# Mutating an antibody Fv against a Bacteroidota DUF1508 domain-containing protein

Target, a DUF1508 domain-containing protein from Bacteroidota: MAKFVISKRTNGEFQFSLKDDSGKILLGSEGYTTHAAVKNGVESVKKNALIEAHIEKKESSNGKFFFNVKASNGQVVATSHLHDTDAHRAEIIEAIKEAEHAPVEDETV

Starting Fv, with VH and VL each numbered sequentially: VH: EVTLKESGPALVKPTQTLTLTCTFSGFSLTTGKLLVGWIRQPPGKALEWLANITSKDVKLYNPSLKNRLTISKDTSKNQVVLTMTNMDPVDTATYYCARGTDEAIDVWGQGTMVTVSS VL: DIQMTQSPSSLSASVGDRVTITCLASEDVFESLAWYQQKPGKAPKLLIYAADILQSGVPSRFSGSGSGTDYTLTISSLQPEDFATYYCQQNLKLPLTFGGGTKVEIK

A model of the two together, with the target as the first chain:
């Protein structure tokens, strides 16, 4: 079962990760200045990971494959790993649909 | 040219408080995403992160050192100060001041050796 | 806390050899991984950040790779100035943690 983990970045900002059963990070977030903001980011991913139009497929300058999860306003709320193939990226896009029901583990409390 | 230099006592007795000052030049710690931190290295051993302070005065500490650490800055003097209470011989180490971001530590001071003994 | 395990702890190599050092994180660090070089009596020097990005001024014989929990530093052709101890460090989350180091020695 996938889970969200909230943690602190090097600069003290809050961040979240979505992890699968094995502890692999499926999605990582940017930094948030407040605890309330990072919790809102988690809820945004739960909603938007299910919406195909809010999954932005991209390629890095090195030809690797990744994607963003975007909110309705176009803001990127989470980003995937870089993947060697578009097939691996597609597997992760399918896997993040578990986010809707994923529990939240808050390491900052 | 970016430089950081540590200063403070070379010898401290057990239970005393260590105060280290980092004086830096070539950058400012007033705005932006830079941070200054302290890392120590016991002789022949691995590096251990102690504390960071950001341009916005956010202070971050290694929880393994609990309430022993205090970090502060004086941006008018380009200085960062670390205090560490209740020193013990196991705290004998080279103490480094360093600059970085949330991605890496990109500039290190030369380090200062602190010996804790009676 | 994320524990970083380096292997080997030491190795002996000759000038010109290809050297590979591994770093295993106790949990996924999302490529938030840096490599440092430290010579005896000197401060560490940043080589690589974000797992595979070479710091400015670092020779191209150094490279980083890996993802998830498994990361590698490679020196493609070892030079005399490369005999040092190498450390990995995760910066995904606090507390920041370092590997135990890998000492590269002259054979």
């Amino acid at each position: 079962m996938a889970k969200f983990v909230i943690s602190k970045r090097t600069n003290g900002e809050f961040q979240f990760s979505l992890k699968d059963d094995s502890g692999k990070i499926l999605l990582g977030s940017e930094g948030y200045t407040t605890h309330a903001a990072v919790k809102n980011g988690v809820e945004s991913v739960k909603k938007n990971a299910l919406i195909e139009a809010h999954i932005e497929k991209k390629e890095s300058s090195n030809g690797k494959f990744f994607f963003n999860v975007k909110a309705s306003n176009g803001q990127v709320v989470a980003t995937s790993h870089l993947h060697d193939t578009d097939a691996h990226r597609a597997e992760i896009i399918e896997a993040i649909k578990e986010a809707e029901h994923a529990p939240v583990e808050d390491e900052t409390v | 040219e970016v430089t950081l230099k540590e200063s403070g006592p070379a010898l401290v007795k057990p239970t005393q408080t260590l105060t280290l000052t980092c004086t830096f030049s070539g950058f400012s710690l007033t705005t932006g995403k830079l941070l200054v931190g302290w890392i120590r290295q016991p002789p022949g051993k691995a590096l251990e992160w102690l504390a960071n302070i950001t341009s916005k005065d956010v202070k971050l500490y290694n929880p393994s050192l609990k309430n022993r650490l205090t970090i502060s800055k004086d941006t008018s003097k380009n200085q960062v100060v670390l205090t560490m209470t209740n020193m013990d011989p196991v705290d004998t180490a080279t103490y480094y001041c360093a600059r970085g971001t949330d991605e890496a530590i990109d500039v290190w001071g030369q380090g200062t050796m602190v010996t804790v003994s009676s | 806390d994320i524990q970083m395990t380096q292997s080997p702890s030491s190795l002996s190599a000759s000038v010109g050899d290809r050297v590979t050092i591994t770093c295993l994180a106790s949990e996924d660090v999302f490529e938030s991984l840096a490599w440092y070089q430290q010579k005896p009596g000197k401060a560490p020097k940043l080589l690589i950040y974000a797992a595979d990005i070479l710091q400015s001024g670092v020779p191209s014989r150094f490279s980083g790779s890996g993802s998830g929990t498994d990361y590698t530093l490679t020196i493609s052709s070892l030079q005399p100035e490369d005999f040092a101890t190498y450390y990995c460090q995760q910066n995904l989350k606090l507390p920041l943690t370092f590997g135990g180091g890998t000492k590269v020695e002259i054979k």

All structures and binding changes described here are computed predictions of each variant's interface, not measurements.

## Design 1: VH Leu35Glu, VH Asp102Tyr and VL Phe30Ser

VH Leu35Glu, VH Asp102Tyr and VL Phe30Ser together are predicted to impair binding severely. In the starting Fv, VH Leu35 (CDR-H1) rests against target Thr10 and Asn11, and VH Asp102 (CDR-H3) forms a salt bridge with target Arg9. VL Phe30 (CDR-L1) covers target Ile25, Gly28, Ser80 and His81.

The variant cannot be placed reliably on the target. Losing two hydrophobic side chains and a charge pair could account for that, though their shares are unknown. The starting Fv remains the current lead.

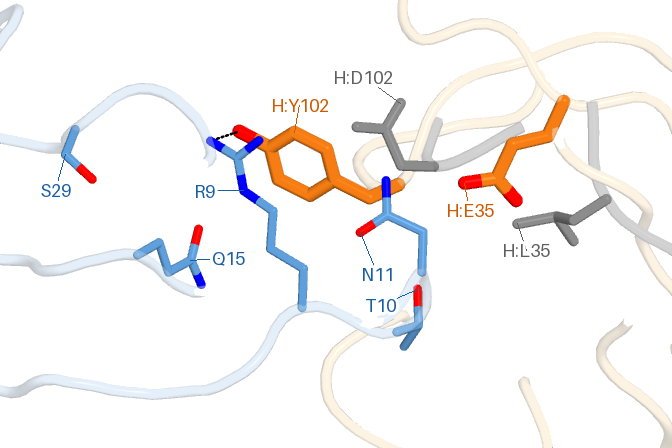
VH Asp102Tyr and Leu35Glu near target Arg9, Thr10 and Asn11, with old side chains gray, new ones orange and target residues blue. These views use one predicted model apiece and draw its polar contacts as dashes; the discussion ignores those that don't recur across predictions.

## Design 2: VH Val58Leu

VH Val58Leu, in CDR-H2, is predicted to leave binding essentially unchanged. The valine only grazes target Asn11. The longer leucine reaches target Gly12, but VH Thr54 loses its packing against target Asn11, so one contact may simply offset the other. The mutation is not kept.

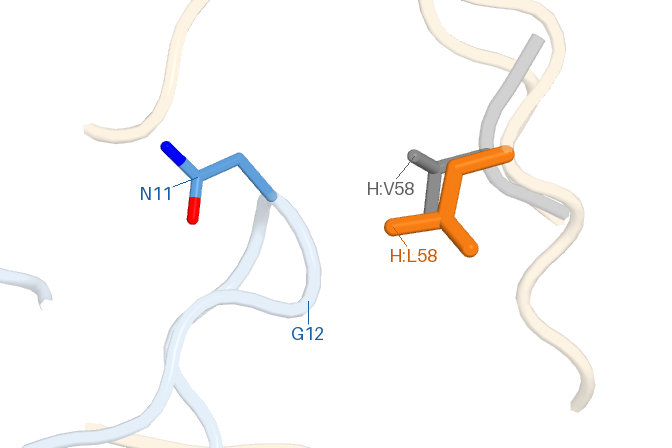
VH Val58Leu beside target Asn11 and Gly12.

## Design 3: VL Ser32Lys and Asn91Leu

Pairing VL Ser32Lys with VL Asn91Leu is predicted to improve binding, and this design becomes the current lead. VL Ser32 (CDR-L1) has no stable contact, while the lysine sits near target Arg9, where like charges would ordinarily repel. VL residue 91 (CDR-L3) hydrogen bonds to target Thr10 through its backbone with either side chain. These contacts do not explain the gain, and neither mutation can be credited alone.

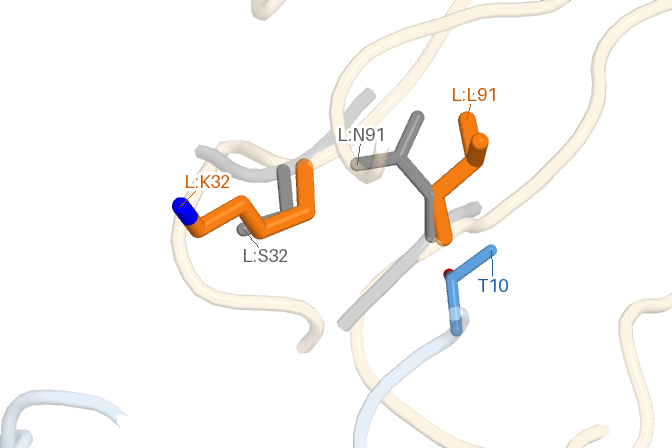
VL Asn91Leu and Ser32Lys, shown with target Thr10.

## Design 4: VH Leu60His, VL Glu27Gln and VL Asp28Gln

The combination of VH Leu60His, VL Glu27Gln and VL Asp28Gln is predicted to impair binding greatly. In the current lead, VH Leu60 (CDR-H2) lies against target Asn11 and Gly12. In CDR-L1, VL Glu27 forms a salt bridge with target Lys19, while VL Asp28 touches target Ile25 and hydrogen bonds to its backbone and to target His81.

No dependable complex emerges, and the design is dropped. Neutralizing both carboxylates plausibly weakens this polar network, although the histidine may also contribute.

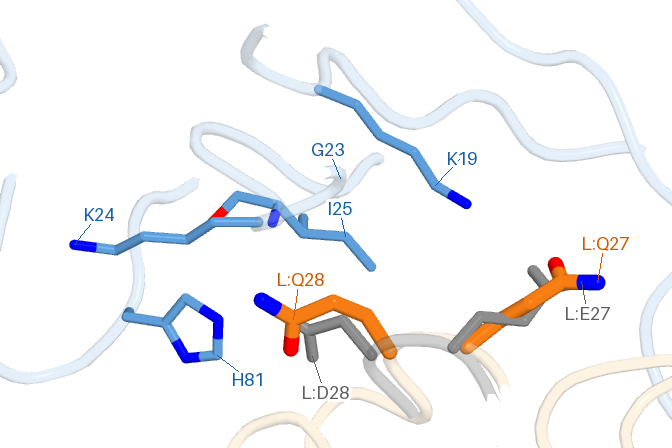
VL Asp28Gln and Glu27Gln, overlaid on the earlier design's pose near target Lys19, Ile25 and His81.

## Design 5: VL Leu92Val

On its own, VL Leu92Val is predicted to impair binding. The backbone of this CDR-L3 residue hydrogen bonds to target Gln15 before and after, so the cause presumably lies in the side chain. Valine is shorter and branches next to the backbone, and it may fill the space toward the target less well. The current lead keeps leucine.

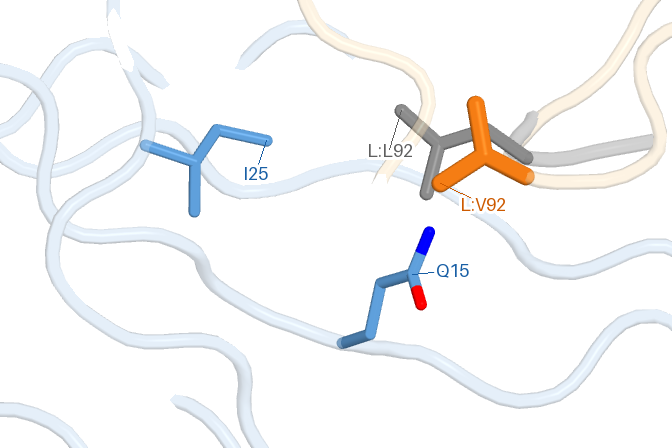
VL Leu92Val next to target Gln15 and Ile25.

## Design 6: VL Asp28Val and Leu94Trp

VL Asp28Val with VL Leu94Trp is predicted to impair binding sharply. VL Leu94 (CDR-L3) makes a backbone-to-backbone hydrogen bond with Lys8, in a target strand, and packs against target Arg9 and Thr10. Tryptophan may be too bulky there, and valine cannot reproduce the side-chain hydrogen bonding of VL Asp28. The variant's position on the target is uncertain, so both ideas are inferences. Neither mutation is kept.

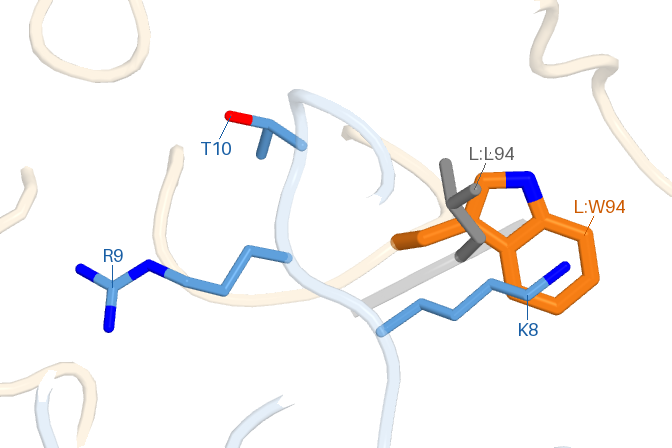
VL Leu94Trp alongside target Lys8, Arg9 and Thr10.

## Design 7: VL Glu31Leu, Leu92Tyr and Leu94Ala

Introducing VL Glu31Leu, Leu92Tyr and Leu94Ala is predicted to impair binding severely. VL Glu31 (CDR-L1) hydrogen bonds to target His81, which a leucine side chain cannot do. Alanine at VL 94 removes most of the side chain that meets target Arg9 and Thr10. With no trustworthy bound structure, the effect of tyrosine at VL 92 cannot be separated from these losses. The current lead stands.

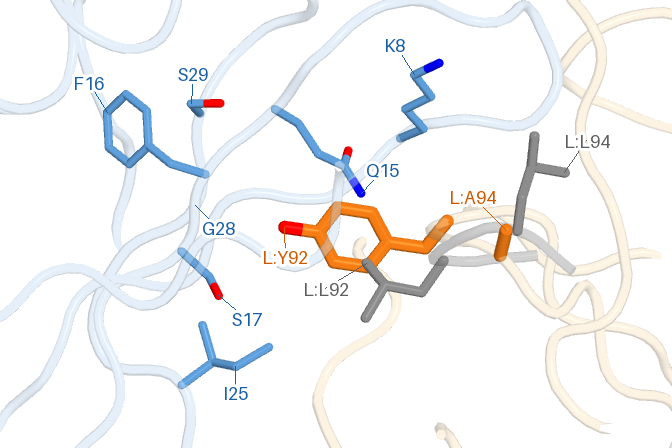
VL Leu92Tyr and Leu94Ala with target residues including Lys8, Gln15, Ser17 and Ile25.

## Design 8: VL Phe30Ile and Leu94Ile

VL Phe30Ile and VL Leu94Ile are jointly predicted to impair binding greatly, and are discarded. Both positions stay hydrophobic, yet the Fv finds no well-defined placement. Isoleucine replaces a flat ring over target Ile25 and His81 at VL 30, and moves the branch point beside target Arg9 and Thr10 at VL 94. Shape therefore seems to matter at one or both sites.

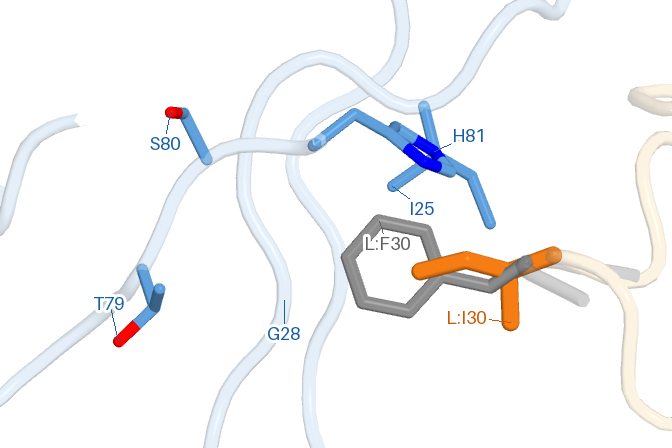
VL Phe30Ile among target Ile25, Gly28, Thr79, Ser80 and His81.

## Design 9: VH Val58Ala, VH Asp102Gly and VL Leu91Phe

A design carrying VH Val58Ala, VH Asp102Gly and VL Leu91Phe is predicted to impair binding. Alanine at VH 58 brushes target Asn11 much as valine does. Glycine at VH 102 gives up the salt bridge to target Arg9 and only skims target Thr10. Phenylalanine at VL 91 packs against that threonine in place of the backbone hydrogen bond, and VH Leu35 loses its own contact with it. The lost interactions probably outweigh the new packing, and the current lead is unchanged.

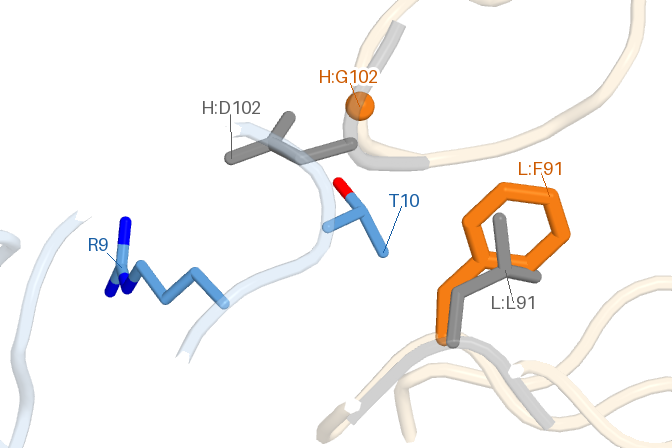
VH Asp102Gly and VL Leu91Phe around target Arg9 and Thr10.

## Design 10: VL Phe30Tyr

VL Phe30Tyr is predicted to impair binding. Tyrosine keeps the ring's contacts with target Ile25, Gly28, Ser80 and His81, and adds hydrogen bonds to the target backbone at Gly28, Thr79 and Ser80. The contacts alone do not explain the loss. One possibility is that taking the hydroxyl out of water costs more than the new bonds return. Phenylalanine stays.

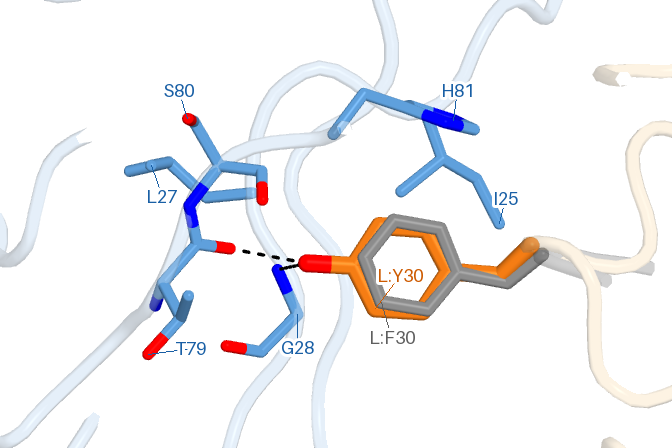
VL Phe30Tyr with target Ile25, Gly28, Thr79, Ser80 and His81.

## Design 11: VH Leu35Pro and VL Leu92Ile

Together, VH Leu35Pro and VL Leu92Ile are predicted to impair binding drastically. No reliable arrangement of the complex is found. Proline removes the leucine that meets target Thr10 and Asn11, and it may distort the VH backbone. Isoleucine at VL 92 branches next to the backbone, like the valine in design 5. Either could contribute, and neither is carried forward.

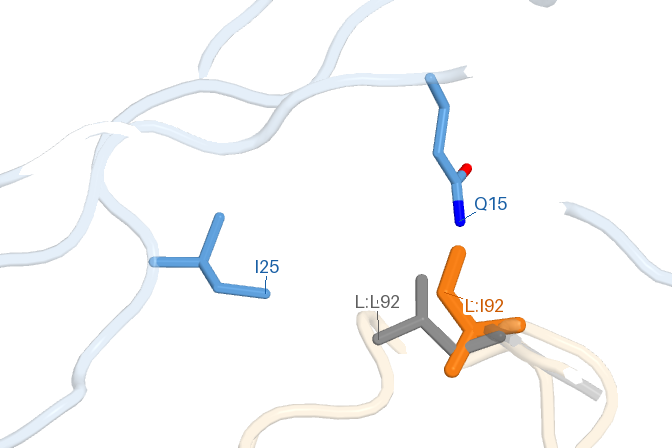
VL Leu92Ile, superimposed on the earlier design's pose beside target Gln15 and Ile25.

## Design 12: VL Leu92Phe

The single mutation VL Leu92Phe is predicted to improve binding. The backbone hydrogen bond to target Gln15 persists, and the ring adds packing against target Gln15 and Ile25. The gain comes even though VH Leu35 loses contact with target Thr10 and VH Asn52 loses a hydrogen bond to that residue's backbone.

Valine, leucine and phenylalanine at VL 92 fare progressively better, which suggests that a larger nonpolar side chain reaches surface the smaller ones leave uncovered. This design becomes the current lead.

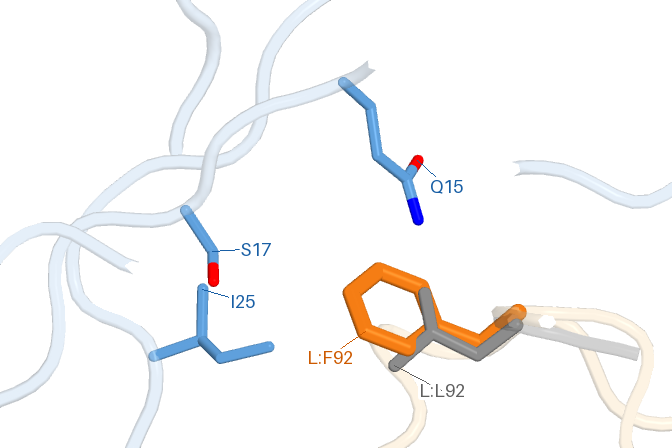
VL Leu92Phe next to target Gln15, Ser17 and Ile25.

## Design 13: VH Asn52Asp, Leu60Val and Gly100Ile

VH Asn52Asp, Leu60Val and Gly100Ile are collectively predicted to improve binding, and all three enter the current lead. Their own contacts are faint. VH residue 52 (CDR-H2) grazes target Thr10 before and after, and VH Ile100 (CDR-H3) just reaches it, where glycine has no stable contact. VH Val60 trades leucine's packing against target Asn11 and Gly12 for light contact with those two and Thr10.

Elsewhere, VH Leu35 regains target Thr10 and VL Leu94 gains packing against target Lys8. VL Glu31 stops packing against target His81 but still hydrogen bonds to it. The benefit may come from a subtle reseating of the Fv, and it cannot be assigned to one mutation.

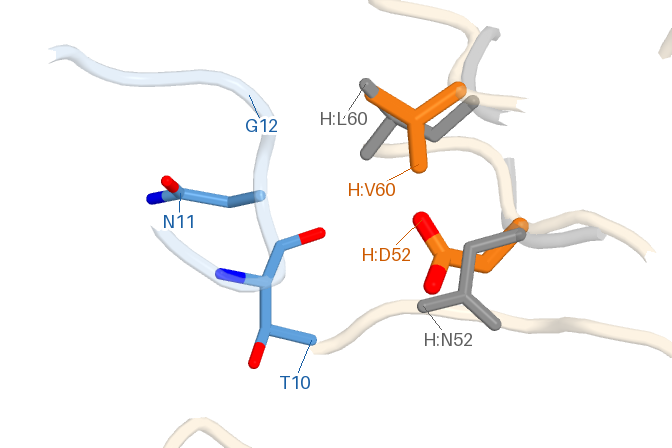
VH Leu60Val and Asn52Asp near target Thr10, Asn11 and Gly12.

## Design 14: VL Lys32Ser, Leu91Ser and Phe92Gln

Combining VL Lys32Ser, Leu91Ser and Phe92Gln is predicted to impair binding severely. The mutations remove the positive charge near target Arg9, the leucine whose backbone bonds to target Thr10, and the ring over target Gln15 and Ile25. The variant has no convincing bound position, plausibly because it discards the side chains gained in designs 3 and 12. The current lead is retained.

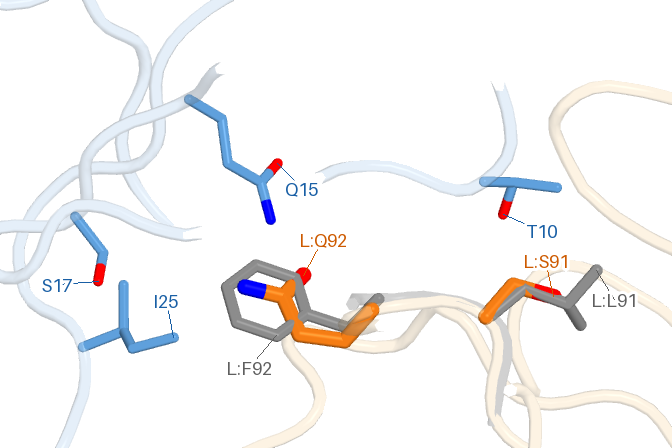
VL Phe92Gln and Leu91Ser, overlaid on the earlier design's pose with target Thr10, Gln15, Ser17 and Ile25.

## Design 15: VL Phe30Gln

VL Phe30Gln alone is predicted to impair binding greatly, and is not kept. Glutamine still touches target Ile25 and His81 but no longer covers target Gly28 and Ser80. VL Phe92 also loses its packing against target Gln15. A flexible polar side chain apparently cannot replace the ring, which may both fill this patch and help position CDR-L3.

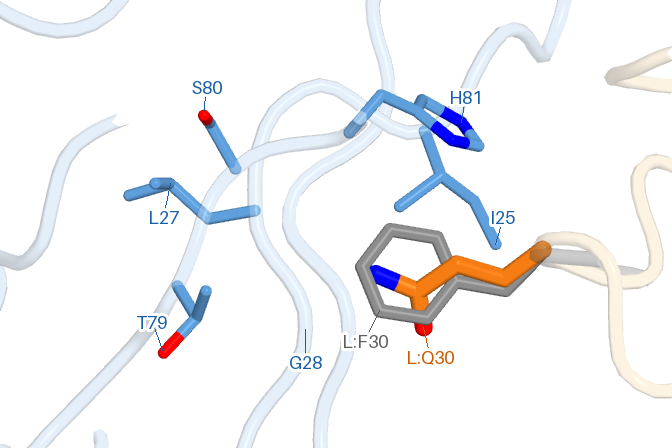
VL Phe30Gln among target Ile25, Gly28, Ser80 and His81.

## Design 16: VL Phe30Tyr, Leu91Gly and Leu94Ile

VL Phe30Tyr, Leu91Gly and Leu94Ile in combination are predicted to impair binding sharply. The tyrosine hydrogen bonds to the backbone of target Thr79 but loses target Ser80, and the glycine no longer bonds to target Thr10. The isoleucine keeps its backbone bond and packing with target Lys8 while losing target Arg9 and Thr10. VL Lys32 is also no longer near target Arg9.

The loss is larger than for tyrosine alone in design 10, albeit from a different lead, which suggests a cost from loosening CDR-L3 around target Thr10. The design is set aside.

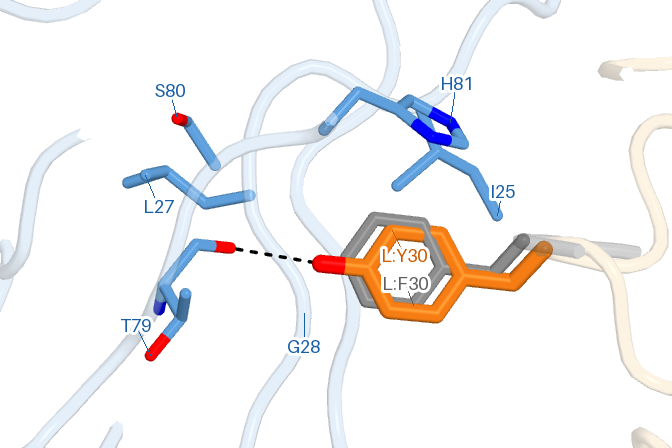
VL Phe30Tyr beside target Ile25, Gly28, Thr79, Ser80 and His81.

## Design 17: VH Leu35Ser

VH Leu35Ser is predicted to impair binding. Leucine lies against target Thr10 and Asn11, whereas the small, polar serine makes no lasting contact. This single mutation suggests that nonpolar reach toward the target loop matters, consistent with designs 1 and 11. The current lead keeps leucine.

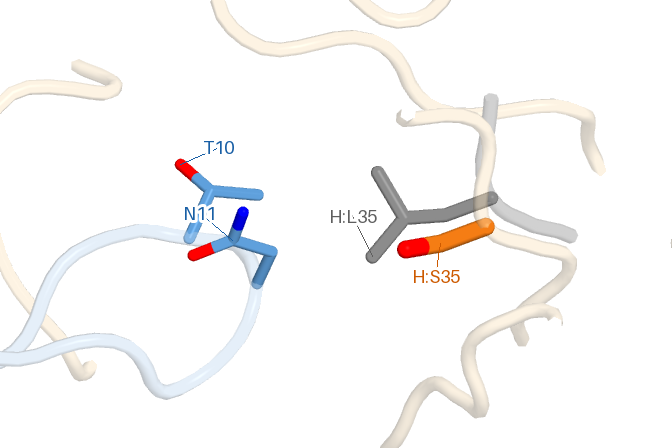
VH Leu35Ser near target Thr10 and Asn11.

## Design 18: VH Val58Gln, VL Leu94Lys and VL Leu96Ile

Making VH Val58Gln, VL Leu94Lys and VL Leu96Ile at once is predicted to impair binding severely. In the current lead, VH Val58 only brushes target Asn11, while VL Leu94 lies along target Lys8 to Thr10 and VL Leu96 (CDR-L3) meets target Thr10. The variant cannot be positioned with confidence. A lysine beside target Lys8 and Arg9 could be repelled, though the other mutations may share the cost. None is kept.

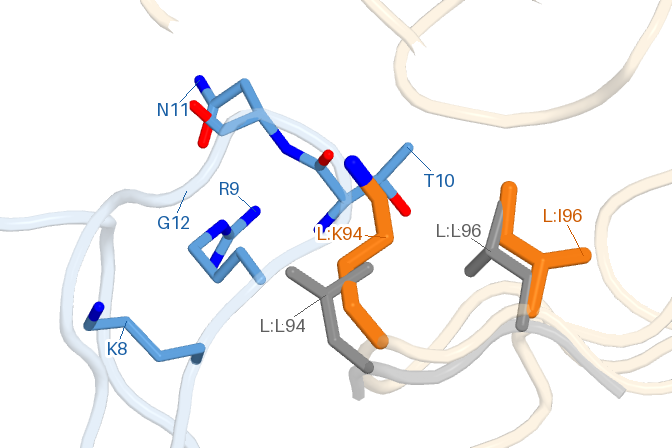
VL Leu94Lys and Leu96Ile, superimposed on the earlier design's pose along target Lys8 to Gly12.

## The resulting Fv

Design 13 is the best overall. It carries VH Asn52Asp, Leu60Val and Gly100Ile with VL Ser32Lys, Asn91Leu and Leu92Phe. Together these are predicted to improve binding greatly over the starting Fv, and the interface is modelled with confidence.

Final sequence: VH: EVTLKESGPALVKPTQTLTLTCTFSGFSLTTGKLLVGWIRQPPGKALEWLADITSKDVKVYNPSLKNRLTISKDTSKNQVVLTMTNMDPVDTATYYCARITDEAIDVWGQGTMVTVSS VL: DIQMTQSPSSLSASVGDRVTITCLASEDVFEKLAWYQQKPGKAPKLLIYAADILQSGVPSRFSGSGSGTDYTLTISSLQPEDFATYYCQQLFKLPLTFGGGTKVEIK

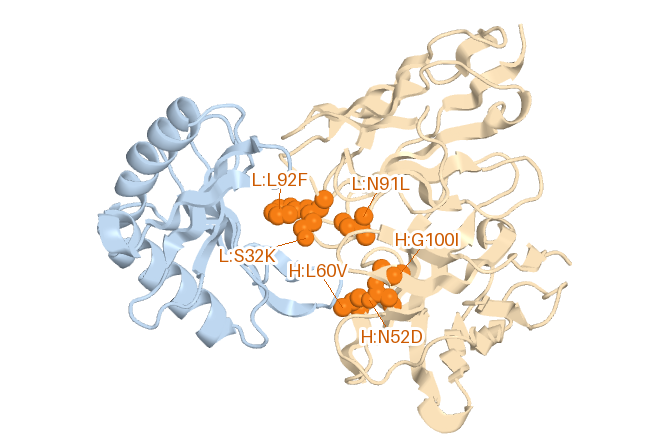
The whole final complex, with the target pale blue, the Fv pale orange and side chains that differ from the start as orange spheres.

## What this target wants from a binder

The predictions favor an interface carried mainly by VL, with two phenylalanines meeting target Ile25. VL Phe30 also covers target Gly28, Ser80 and His81; tyrosine there lowers predicted binding, and glutamine lowers it much more. VL Phe92 also covers target Gln15 and is favored over smaller aliphatic side chains.

Around target Lys8 to Asn11, the favored design uses leucines at VH 35 and VL 91, 94 and 96, with backbone hydrogen bonds from VL 91 and 94. Only VH Leu35 is tested alone. Every design replacing VL Leu94 fares far worse, but each includes other mutations.

Polar contacts complete the site. VL Glu27 pairs with target Lys19, VL Lys93 pairs with target Glu107, and VL Asp28 and Glu31 hydrogen bond to target His81, although their individual worth is untested. The starting salt bridge from VH Asp102 to target Arg9 is not among the final contacts, so it may be dispensable.

The predictions argue against small or polar replacements at the nonpolar contacts, and against assuming that isoleucine can stand in for leucine or phenylalanine. They favor close-fitting nonpolar packing that preserves the CDR-L3 backbone hydrogen bonds.